# Redesigning a nanobody against a fungal ribosomal protein/NADH dehydrogenase domain-containing protein

The starting design was a nanobody seated across a helix and the neighbouring strands of this fungal protein. All structures and binding outcomes here are computed predictions, not laboratory measurements.

Target, possibly one domain of the full protein: MASALRKALPAAVREIRILACQTSEQSAGARNFIQKAYLDVKKANPDLPIMFREAQGTPARAFVRLERGVERQVSLSGAADSAEVEKRIASILPS

Starting nanobody: QVQLQESGGGLVQPGGSLRLSCAASGTIISDTTIGWYRQAPGKERELVASIFSFDLTNYAESVEGRFTISRDNVKNTLYLQMNSLKPEDTAMYYCRDDDTLSWGQGTQVTVSS

Folding the sequences together gives this model.
Amino acid sequence: MASALRKALPAAVREIRILACQTSEQSAGARNFIQKAYLDVKKANPDLPIMFREAQGTPARAFVRLERGVERQVSLSGAADSAEVEKRIASILPS
Amino acid sequence: QVQLQESGGGLVQPGGSLRLSCAASGTIISDTTIGWYRQAPGKERELVASIFSFDLTNYAESVEGRFTISRDNVKNTLYLQMNSLKPEDTAMYYCRDDDTLSWGQGTQVTVSS
């Protein structure tokens, strides 16, 4: 399945940070992204930090840091799988 | 400053096994995404396996089922268990902290009869 993130992302994207819980159902999509997509996204973007942080009791969320300190975020809570997570993160990337 | 030191490479026959180690300092590997990359002669470095702060793992298709990434959080050391080795696995193997983009120096694995 083609993914919005499994390609070279805009140069303005400087970091992606994902908060997720190890066990909750609301973070299941974020965990699925780690298992299904990370390798391909990293292959396409080898020098883009894609960081994962555990956040017990906190709804899953992605943050994208752009040039000049600009940061955007999107909820990942309730995403069923990697495809939905990838779509949500792509929705906050610059054109 | 992050320092990564790989060890455990060597010459092995096809079908054999090796276990690579990566001793880390200046980073806490339980808190980061850290992985193994390899570079065969004339090729680009490729990500082989990653382990995440969640202890979830990801493997390249070419090694899945044969290689196992793990870590010892007390020793702050990353491991790669390589089984059923093939000549195609011959490469310089590097550990990398993918949060800081820091590389180790590499350890050579050579699979030949």

Numbering runs sequentially along each chain, not by an antibody scheme. The binder's CDR2 lay against the target's helix around Ile34 and Tyr38 and the strand carrying target Phe52. CDR1 reached that strand at Arg53, framework Leu47 rested on target Leu39 and Lys42, and CDR3 faced the target's Lys42, Asp47 and Arg53.

Each design was built on the best one so far, the template. Swapped residues are always the binder's, and the partners they touch are always the target's.

## 1. Leu56 to His, Asn58 to Ser, Arg96 to Glu, Asp98 to Glu

Leu56 had packed on target Arg31 and Ile34, and Asn58 had hydrogen-bonded to the Ile34 backbone. Arg96 had a salt bridge to Asp47, and Asp98 a hydrogen bond to Tyr38. Predicted binding was far weaker, with no reliable pose. Putting an acid opposite target Asp47 may have contributed, but the swaps could not be separated.

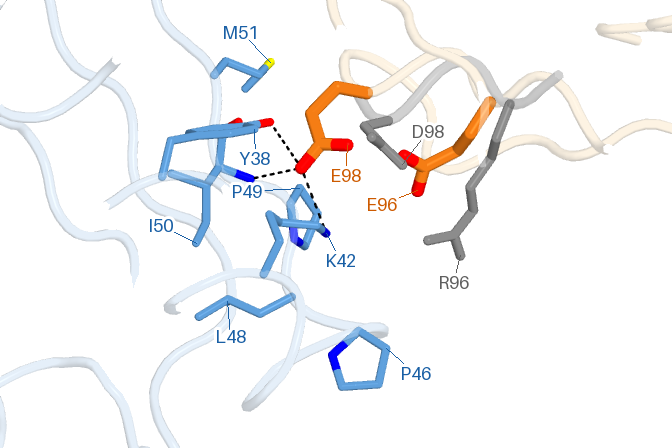
Asp98 to Glu and Arg96 to Glu near target Tyr38, Lys42 and Pro46, with old side chains gray, new ones orange and target residues blue. Here and below, any dashes link polar atoms that lie close in one sampled model; only those that persist from model to model count as bonds in the text.

## 2. Thr57 to Asn, Asp99 to Leu, Leu101 to Arg

Thr57 had grazed target Gln35. Asp99 had paired with Arg53 and packed on Met51, while Leu101 lay on Asp47 and Pro49. This design was expected to be a weaker binder. Asn57 made no lasting contact, and Arg101 hydrogen-bonded to the Asp47 backbone. Leu99 still met Met51 but could not form the salt bridge, a plausible cost.

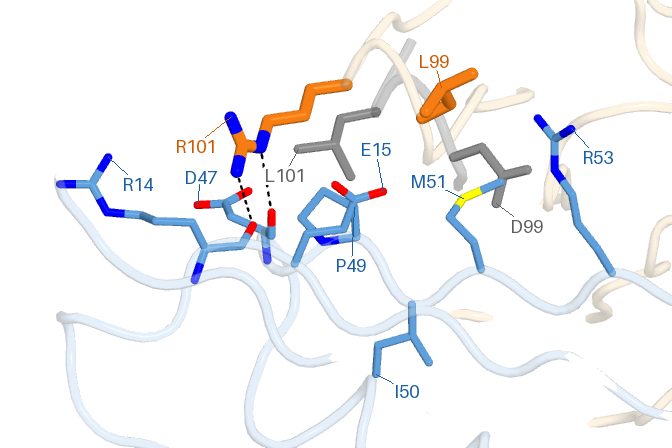
Leu101 to Arg and Asp99 to Leu beside target Asp47, Pro49, Met51 and Arg53.

## 3. Thr33 to Ile

Thr33, in CDR1, had packed on target Tyr38. Predicted binding weakened. Ile33 additionally reached Met51 and Phe52, but binder Ser53 lost its hydrogen bond to the target's Phe52 backbone. The larger side chain may have nudged CDR2 out of place.

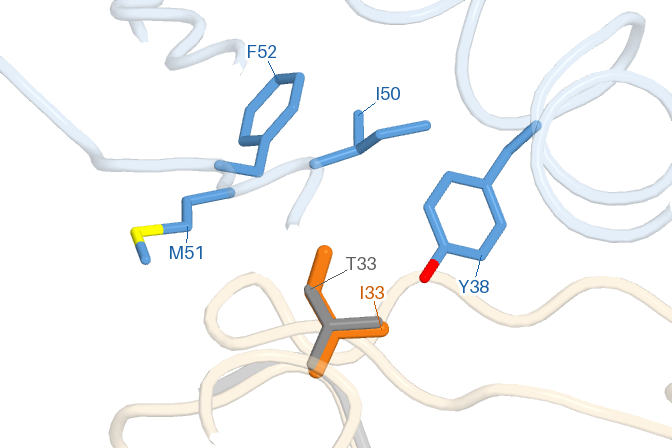
Thr33 to Ile among target Tyr38, Met51 and Phe52.

## 4. Asp31 to Thr, Phe52 to Ile, Leu56 to Pro, Arg96 to His

Asp31 had made a backbone hydrogen bond to target Arg53, and binder Phe52 had nestled among target Ile34, Tyr38 and Phe52. Leu56 lay on the helix, and Arg96 paired with Asp47. The result was expected to be a much weaker binder, and no convincing complex emerged. Losing the central ring, constraining CDR2 with proline or removing the arginine could each have been responsible.

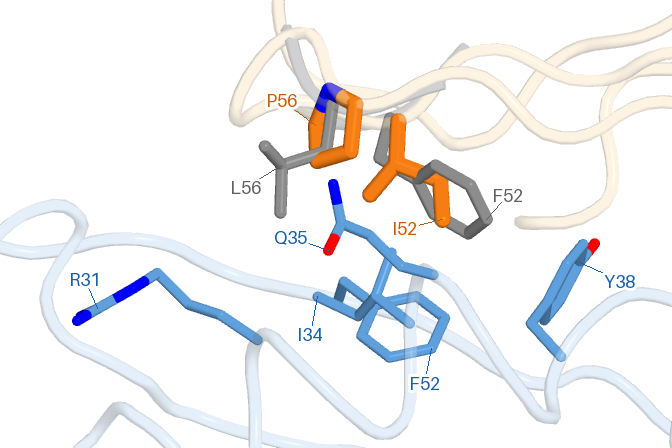
Phe52 to Ile and Leu56 to Pro facing target Arg31, Ile34, Tyr38 and Phe52.

## 5. Thr33 to Val, Leu56 to Ile, Asp99 to Asn

The old residues had touched target Tyr38 (Thr33), Arg31 and Ile34 (Leu56), and Met51 and Arg53 (Asp99). Together the swaps gave weaker predicted binding. Val33 added target Phe52, and Ile56 traded Arg31 for Gln35. Asn99 kept aspartate's shape without its charge and lost the Arg53 salt bridge, which may explain part of the drop.

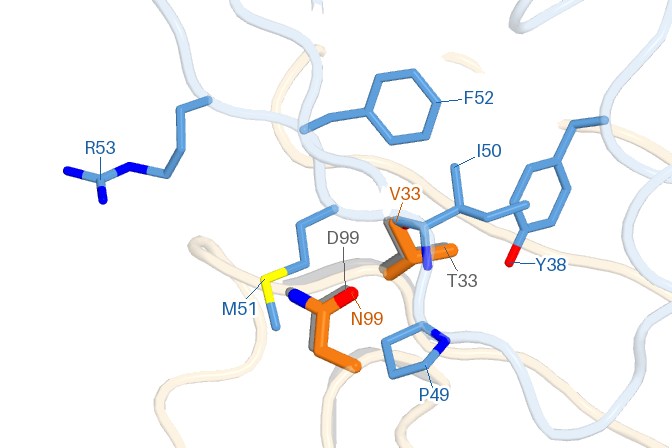
Asp99 to Asn and Thr33 to Val near target Tyr38, Met51, Phe52 and Arg53.

## 6. Asp31 to Lys, Phe54 to Tyr, Asp98 to Thr, Leu101 to Gly

Phe54 had spread across target Ala20, Gln22, Arg31, Ile34, Arg53 and Glu54. Asp31 had met Arg53, Asp98 had touched Tyr38 and Lys42, and Leu101 had covered Pro49. Predicted binding was much weaker. The pose was too uncertain to read, so no single swap could be blamed, though CDR3 had given up both an acid and a hydrophobic side chain.

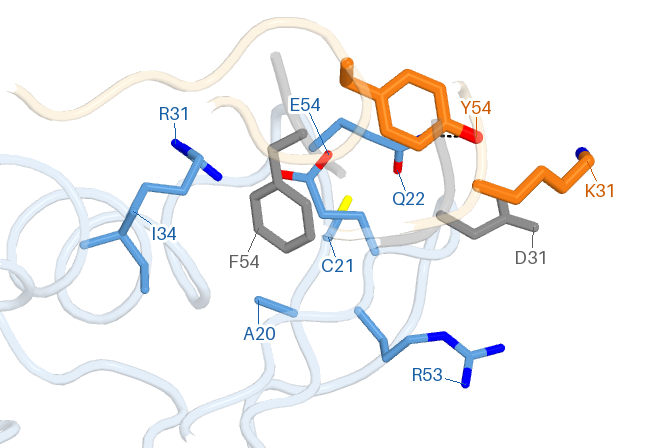
Phe54 to Tyr and Asp31 to Lys around target Ala20, Gln22, Arg53 and Glu54.

## 7. Asp31 to Gln

Asp31's link to target Arg53 had been a backbone hydrogen bond. Predicted binding was essentially unchanged, and the template stayed. Gln31 only brushed Arg53, suggesting that neither the bond nor the negative charge mattered much.

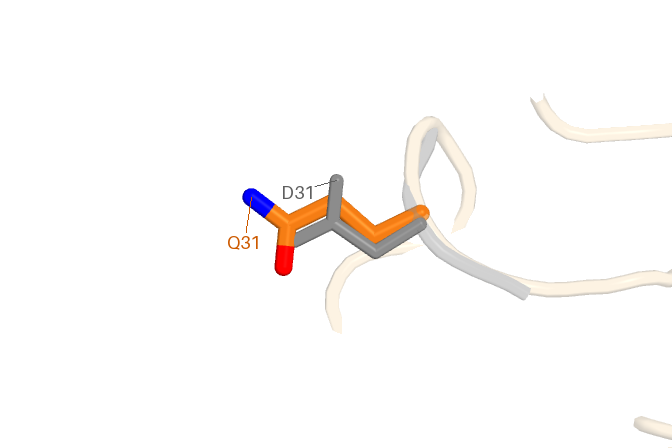
Asp31 to Gln, with no target residue near enough to be drawn.

## 8. Asp31 to Ser, Phe54 to Gly, Asn58 to Gly, Asp98 to Tyr

Asp31 had bonded to target Arg53 and Asn58 to Ile34. Phe54 had supplied broad packing near Gln22, and Asp98 had sat against Tyr38 and Lys42. This was expected to be a far weaker binder, and it found no dependable pose. Deleting the ring at 54 and the acid at 98 seemed the likeliest causes, though neither was isolated.

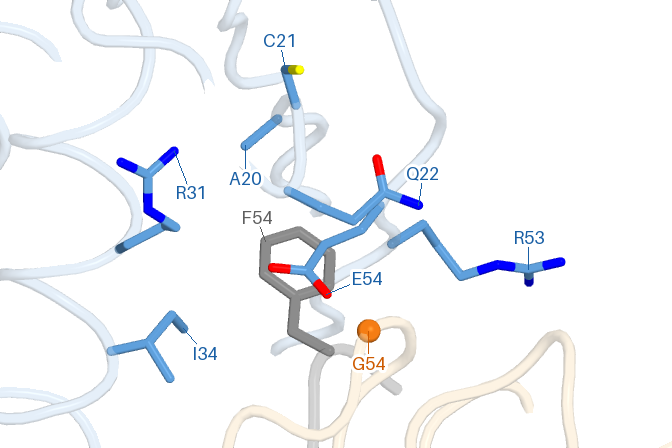
Phe54 to Gly beside target Ala20, Gln22, Arg31 and Glu54.

## 9. Ser50 to Asn, Phe54 to Leu, Tyr59 to Phe, Asp99 to Glu

Ser50 and Tyr59 had only skimmed target Tyr38 and Leu39, respectively. Phe54 had covered the patch around Gln22, and Asp99 had paired with Arg53. Predicted binding came out weaker. Asn50 and Phe59 remained marginal, and Glu99 preserved the salt bridge. Leu54 packed only on target Glu54, so the lost aromatic surface was the probable cause.

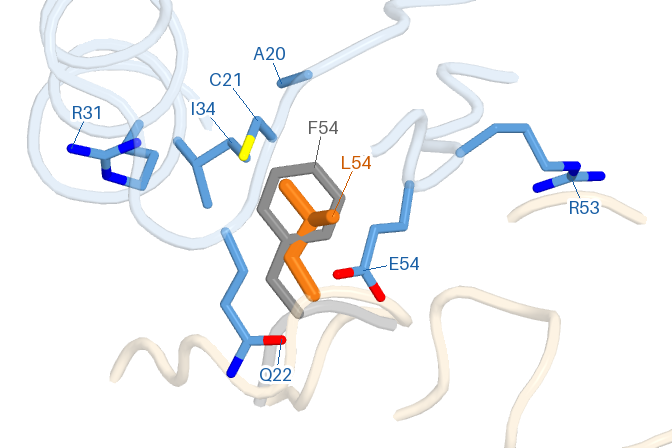
Phe54 to Leu near target Ala20, Gln22, Arg53 and Glu54.

## 10. Ser53 to Ala

Ser53 had hydrogen-bonded to the backbone of target Phe52. Predicted binding held about level, so the template was kept. Ala53 and binder Leu56 now packed on that phenylalanine, while binder Phe54 left Arg31 and Ile34. New packing apparently offset what was lost.

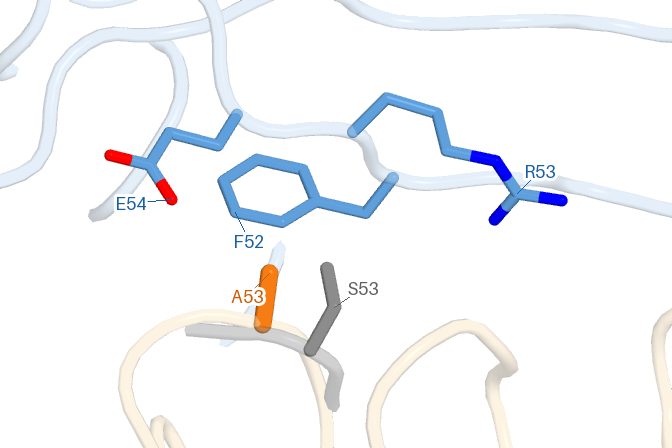
Ser53 to Ala against target Phe52, Arg53 and Glu54.

## 11. Leu101 to Trp

Leu101 had rested on the target loop at Asp47 and Pro49. This one swap made predicted binding far weaker and left no trustworthy pose. The indole was probably too bulky for that spot.

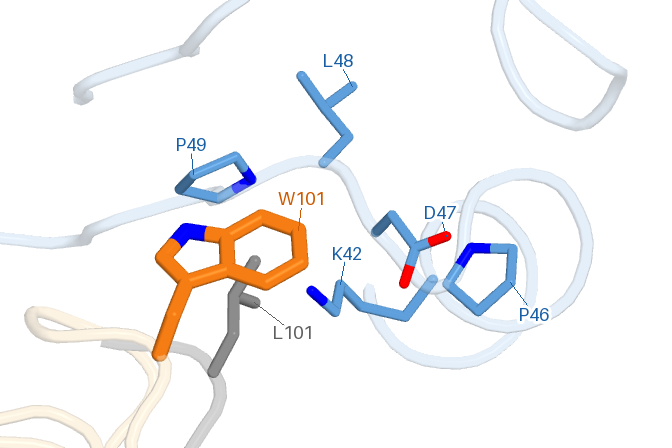
Leu101 to Trp by target Pro46, Asp47, Leu48 and Pro49.

## 12. Thr32 to Ile, Ser53 to Ala, Asp98 to Glu

Thr32 had lacked a consistent partner, Ser53 had bonded to target Phe52, and Asp98 had bonded to Tyr38 while packing on Lys42. The design was expected to be a stronger binder and became the template with all three swaps. Ile32 grazed Arg53, Ala53 packed on target Phe52, and Glu98 formed a salt bridge with Lys42. Since Ala53 alone had been neutral, the longer acid was an attractive explanation, though Ile32 or the combination could also have helped.

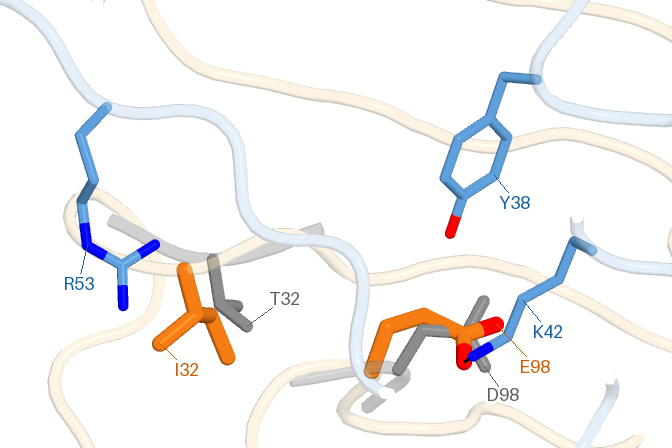
Asp98 to Glu and Thr32 to Ile with target Tyr38, Lys42 and Arg53.

## 13. Tyr59 to Leu, Asp99 to Ala, Leu101 to Phe

Tyr59 had skimmed target Leu39, Asp99 had paired with Arg53, and Leu101 had packed on Asp47 and Pro49. Predicted binding became far weaker. Leu59 stayed peripheral and Phe101 added Leu48, but Ala99 retained only Met51. The missing salt bridge and another ring at 101 were both plausible causes.

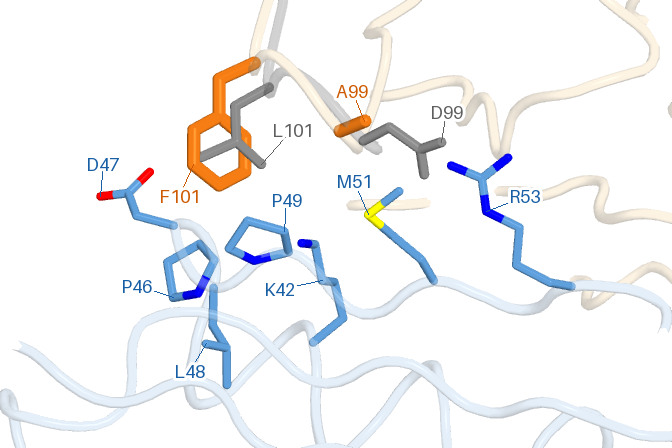
Leu101 to Phe and Asp99 to Ala near target Asp47, Leu48, Pro49 and Arg53.

## 14. Glu98 to Val

Glu98 had formed the salt bridge to target Lys42. With valine there, the nanobody was expected to be a much weaker binder. Val98 made only glancing contact with Tyr38, Lys42 and Pro49, and binder Leu47 lost its packing on Lys42. This lone swap strongly suggested that the lysine needed an acidic partner.

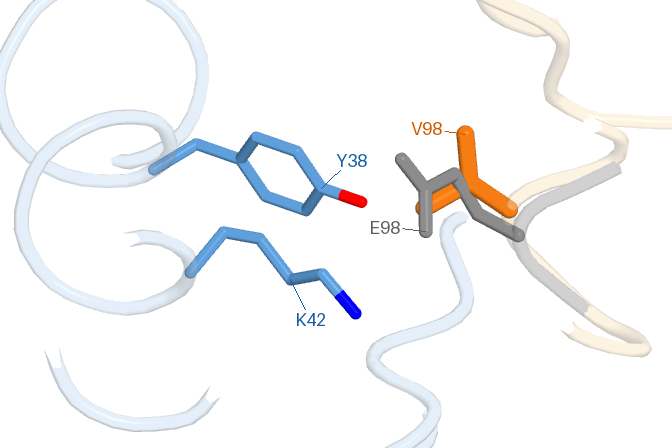
Glu98 to Val opposite target Tyr38 and Lys42.

## 15. Asn58 to Gly

Asn58 had hydrogen-bonded to the backbone of target Ile34 and packed on Leu39. There was little change in predicted binding, and the swap was not kept. Gly58 hardly reached Leu39, while binder Leu56 picked up Gln35. The asparagine seemed dispensable.

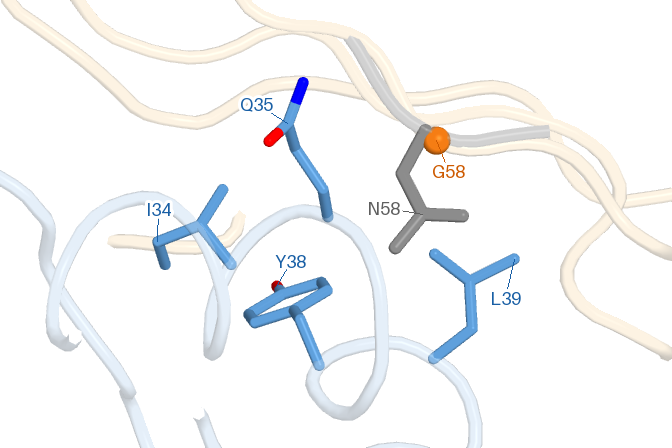
Asn58 to Gly alongside target Ile34, Gln35, Tyr38 and Leu39.

## 16. Phe54 to Tyr

In this template, Phe54 had packed on target Cys21, Gln22, Phe52 and Glu54. Predicted binding was stronger, and Tyr54 was carried forward. It kept that packing, added Ala20 and Gln56, and hydrogen-bonded to the backbones of Ala20 and Ala55. Its hydroxyl probably anchored the ring to exposed main-chain groups. The same swap had been in design 6, where its companions or the earlier template may have masked the benefit.

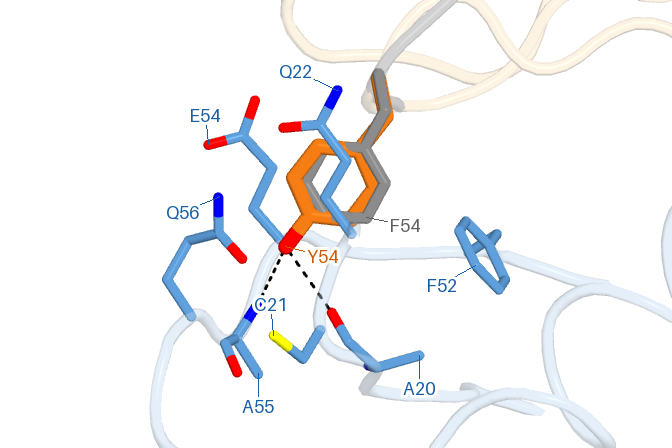
Phe54 to Tyr among target Ala20, Cys21, Gln22 and Ala55.

## 17. Leu56 to Ile, Glu98 to Thr, Leu101 to Lys

Leu56 had packed on target Arg31 and Phe52, Glu98 had paired with Lys42, and Leu101 had lain on Asp47 and Pro49. The combination was expected to be a far weaker binder. Ile56 shifted to Ile34 and Gln35, Thr98 merely brushed Pro49, and Lys101 had no stable partner. Losing the Lys42 salt bridge probably mattered, as in design 14.

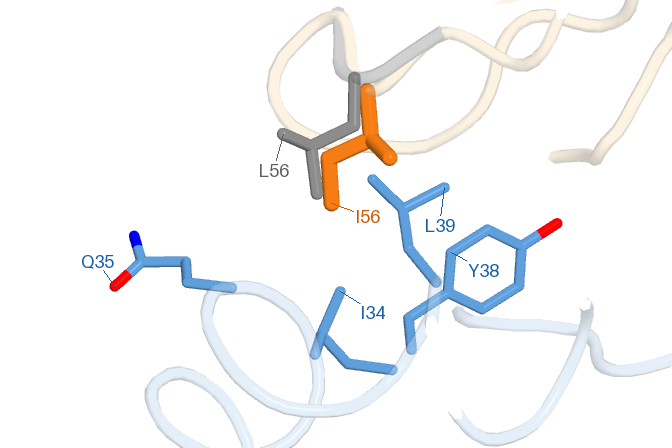
Leu56 to Ile near target Ile34 and Gln35, with the old binder laid onto the new pose.

## 18. Asp31 to Lys, Thr33 to Val, Leu56 to Met, Asn58 to Gly

Asp31 had by now only grazed target Arg53, and Thr33 had loosely touched Tyr38 and the strand. Leu56 lay on Arg31 and Phe52, and Asn58 bonded to Ile34. Predicted binding grew stronger, and all four swaps entered the template. Lys31 made a backbone hydrogen bond to Arg53, Val33 packed on target Tyr38, Met51 and Phe52, and Met56 spanned Arg31, Ile34 and Phe52. Gly58 barely reached Leu39, and binder Tyr54 gained a bond to the Gln22 backbone. Closer hydrophobic packing was a likely reason, but no swap could be credited individually.

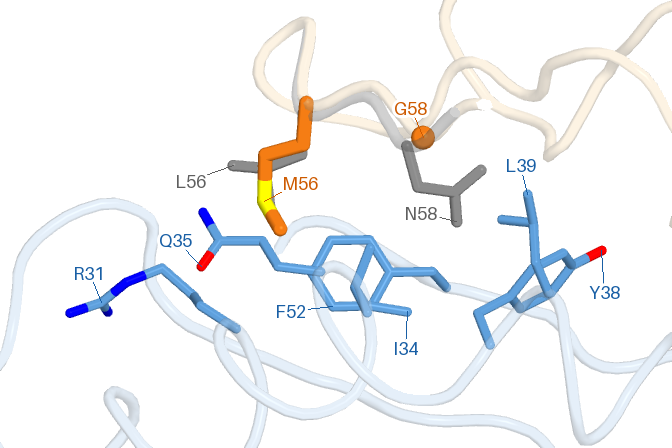
Leu56 to Met and Asn58 to Gly against target Arg31, Ile34, Leu39 and Phe52.

## 19. Tyr54 to Phe, Gly58 to Asn, Glu98 to Asp

Tyr54 had bonded to the backbones of target Ala20, Gln22 and Ala55, Gly58 had skimmed Leu39, and Glu98 had paired with Lys42. This design was expected to be a weaker binder. Asn58 regained its Ile34 bond and Asp98 kept the salt bridge, but Phe54 made none of tyrosine's hydrogen bonds. The missing hydroxyl was the likeliest cause, in line with design 16.

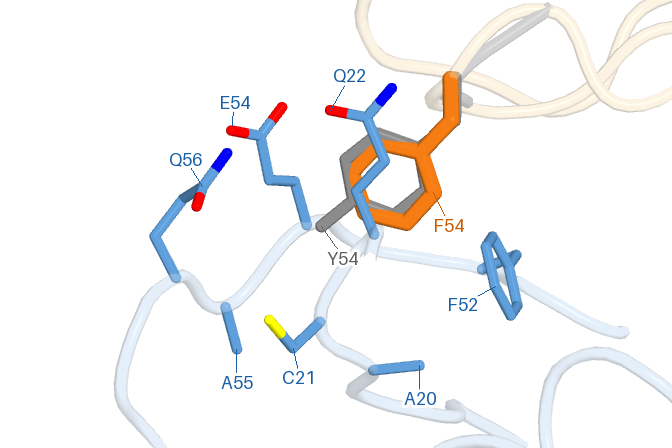
Tyr54 to Phe near target Ala20, Gln22 and Ala55.

## What the target wants from a binder

The best was design 18, with a confidently modelled interface and far stronger predicted binding than the start. It carried Lys31, Ile32, Val33, Ala53, Tyr54, Met56, Gly58 and Glu98.

Final nanobody: QVQLQESGGGLVQPGGSLRLSCAASGTIISKIVIGWYRQAPGKERELVASIFAYDMTGYAESVEGRFTISRDNVKNTLYLQMNSLKPEDTAMYYCRDEDTLSWGQGTQVTVSS

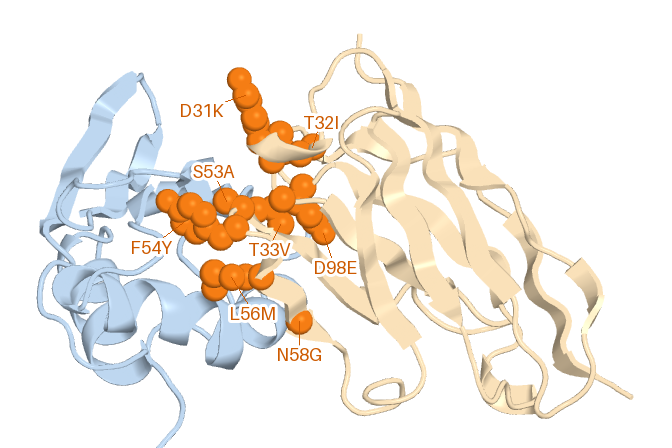
The whole final complex, with the target pale blue, the binder pale orange and side chains that differ from the start as orange spheres.

The predictions favored a hydrophobic centre over target Ile34, Tyr38, Met51 and Phe52, supplied by binder Phe52, Val33, Ala53 and Met56, although only Ala53 was tested alone and it was neutral. Beside this, they favored tyrosine at binder position 54, combining broad ring packing with hydrogen bonds to the target backbone.

In CDR3 they favored complementary charges, most clearly an acid at 98 for target Lys42. Glutamate served in the best design, though aspartate could also form the bridge. An acid at 99 for target Arg53 and arginine at 96 for target Asp47 also looked worth keeping, on evidence from combined swaps only. Leucine suited 101, over target Pro49, while binder positions 31 and 58 were tolerant.

The predictions argued against removing those charges, shrinking the side chain at 54, or placing isoleucine at 33 or tryptophan at 101.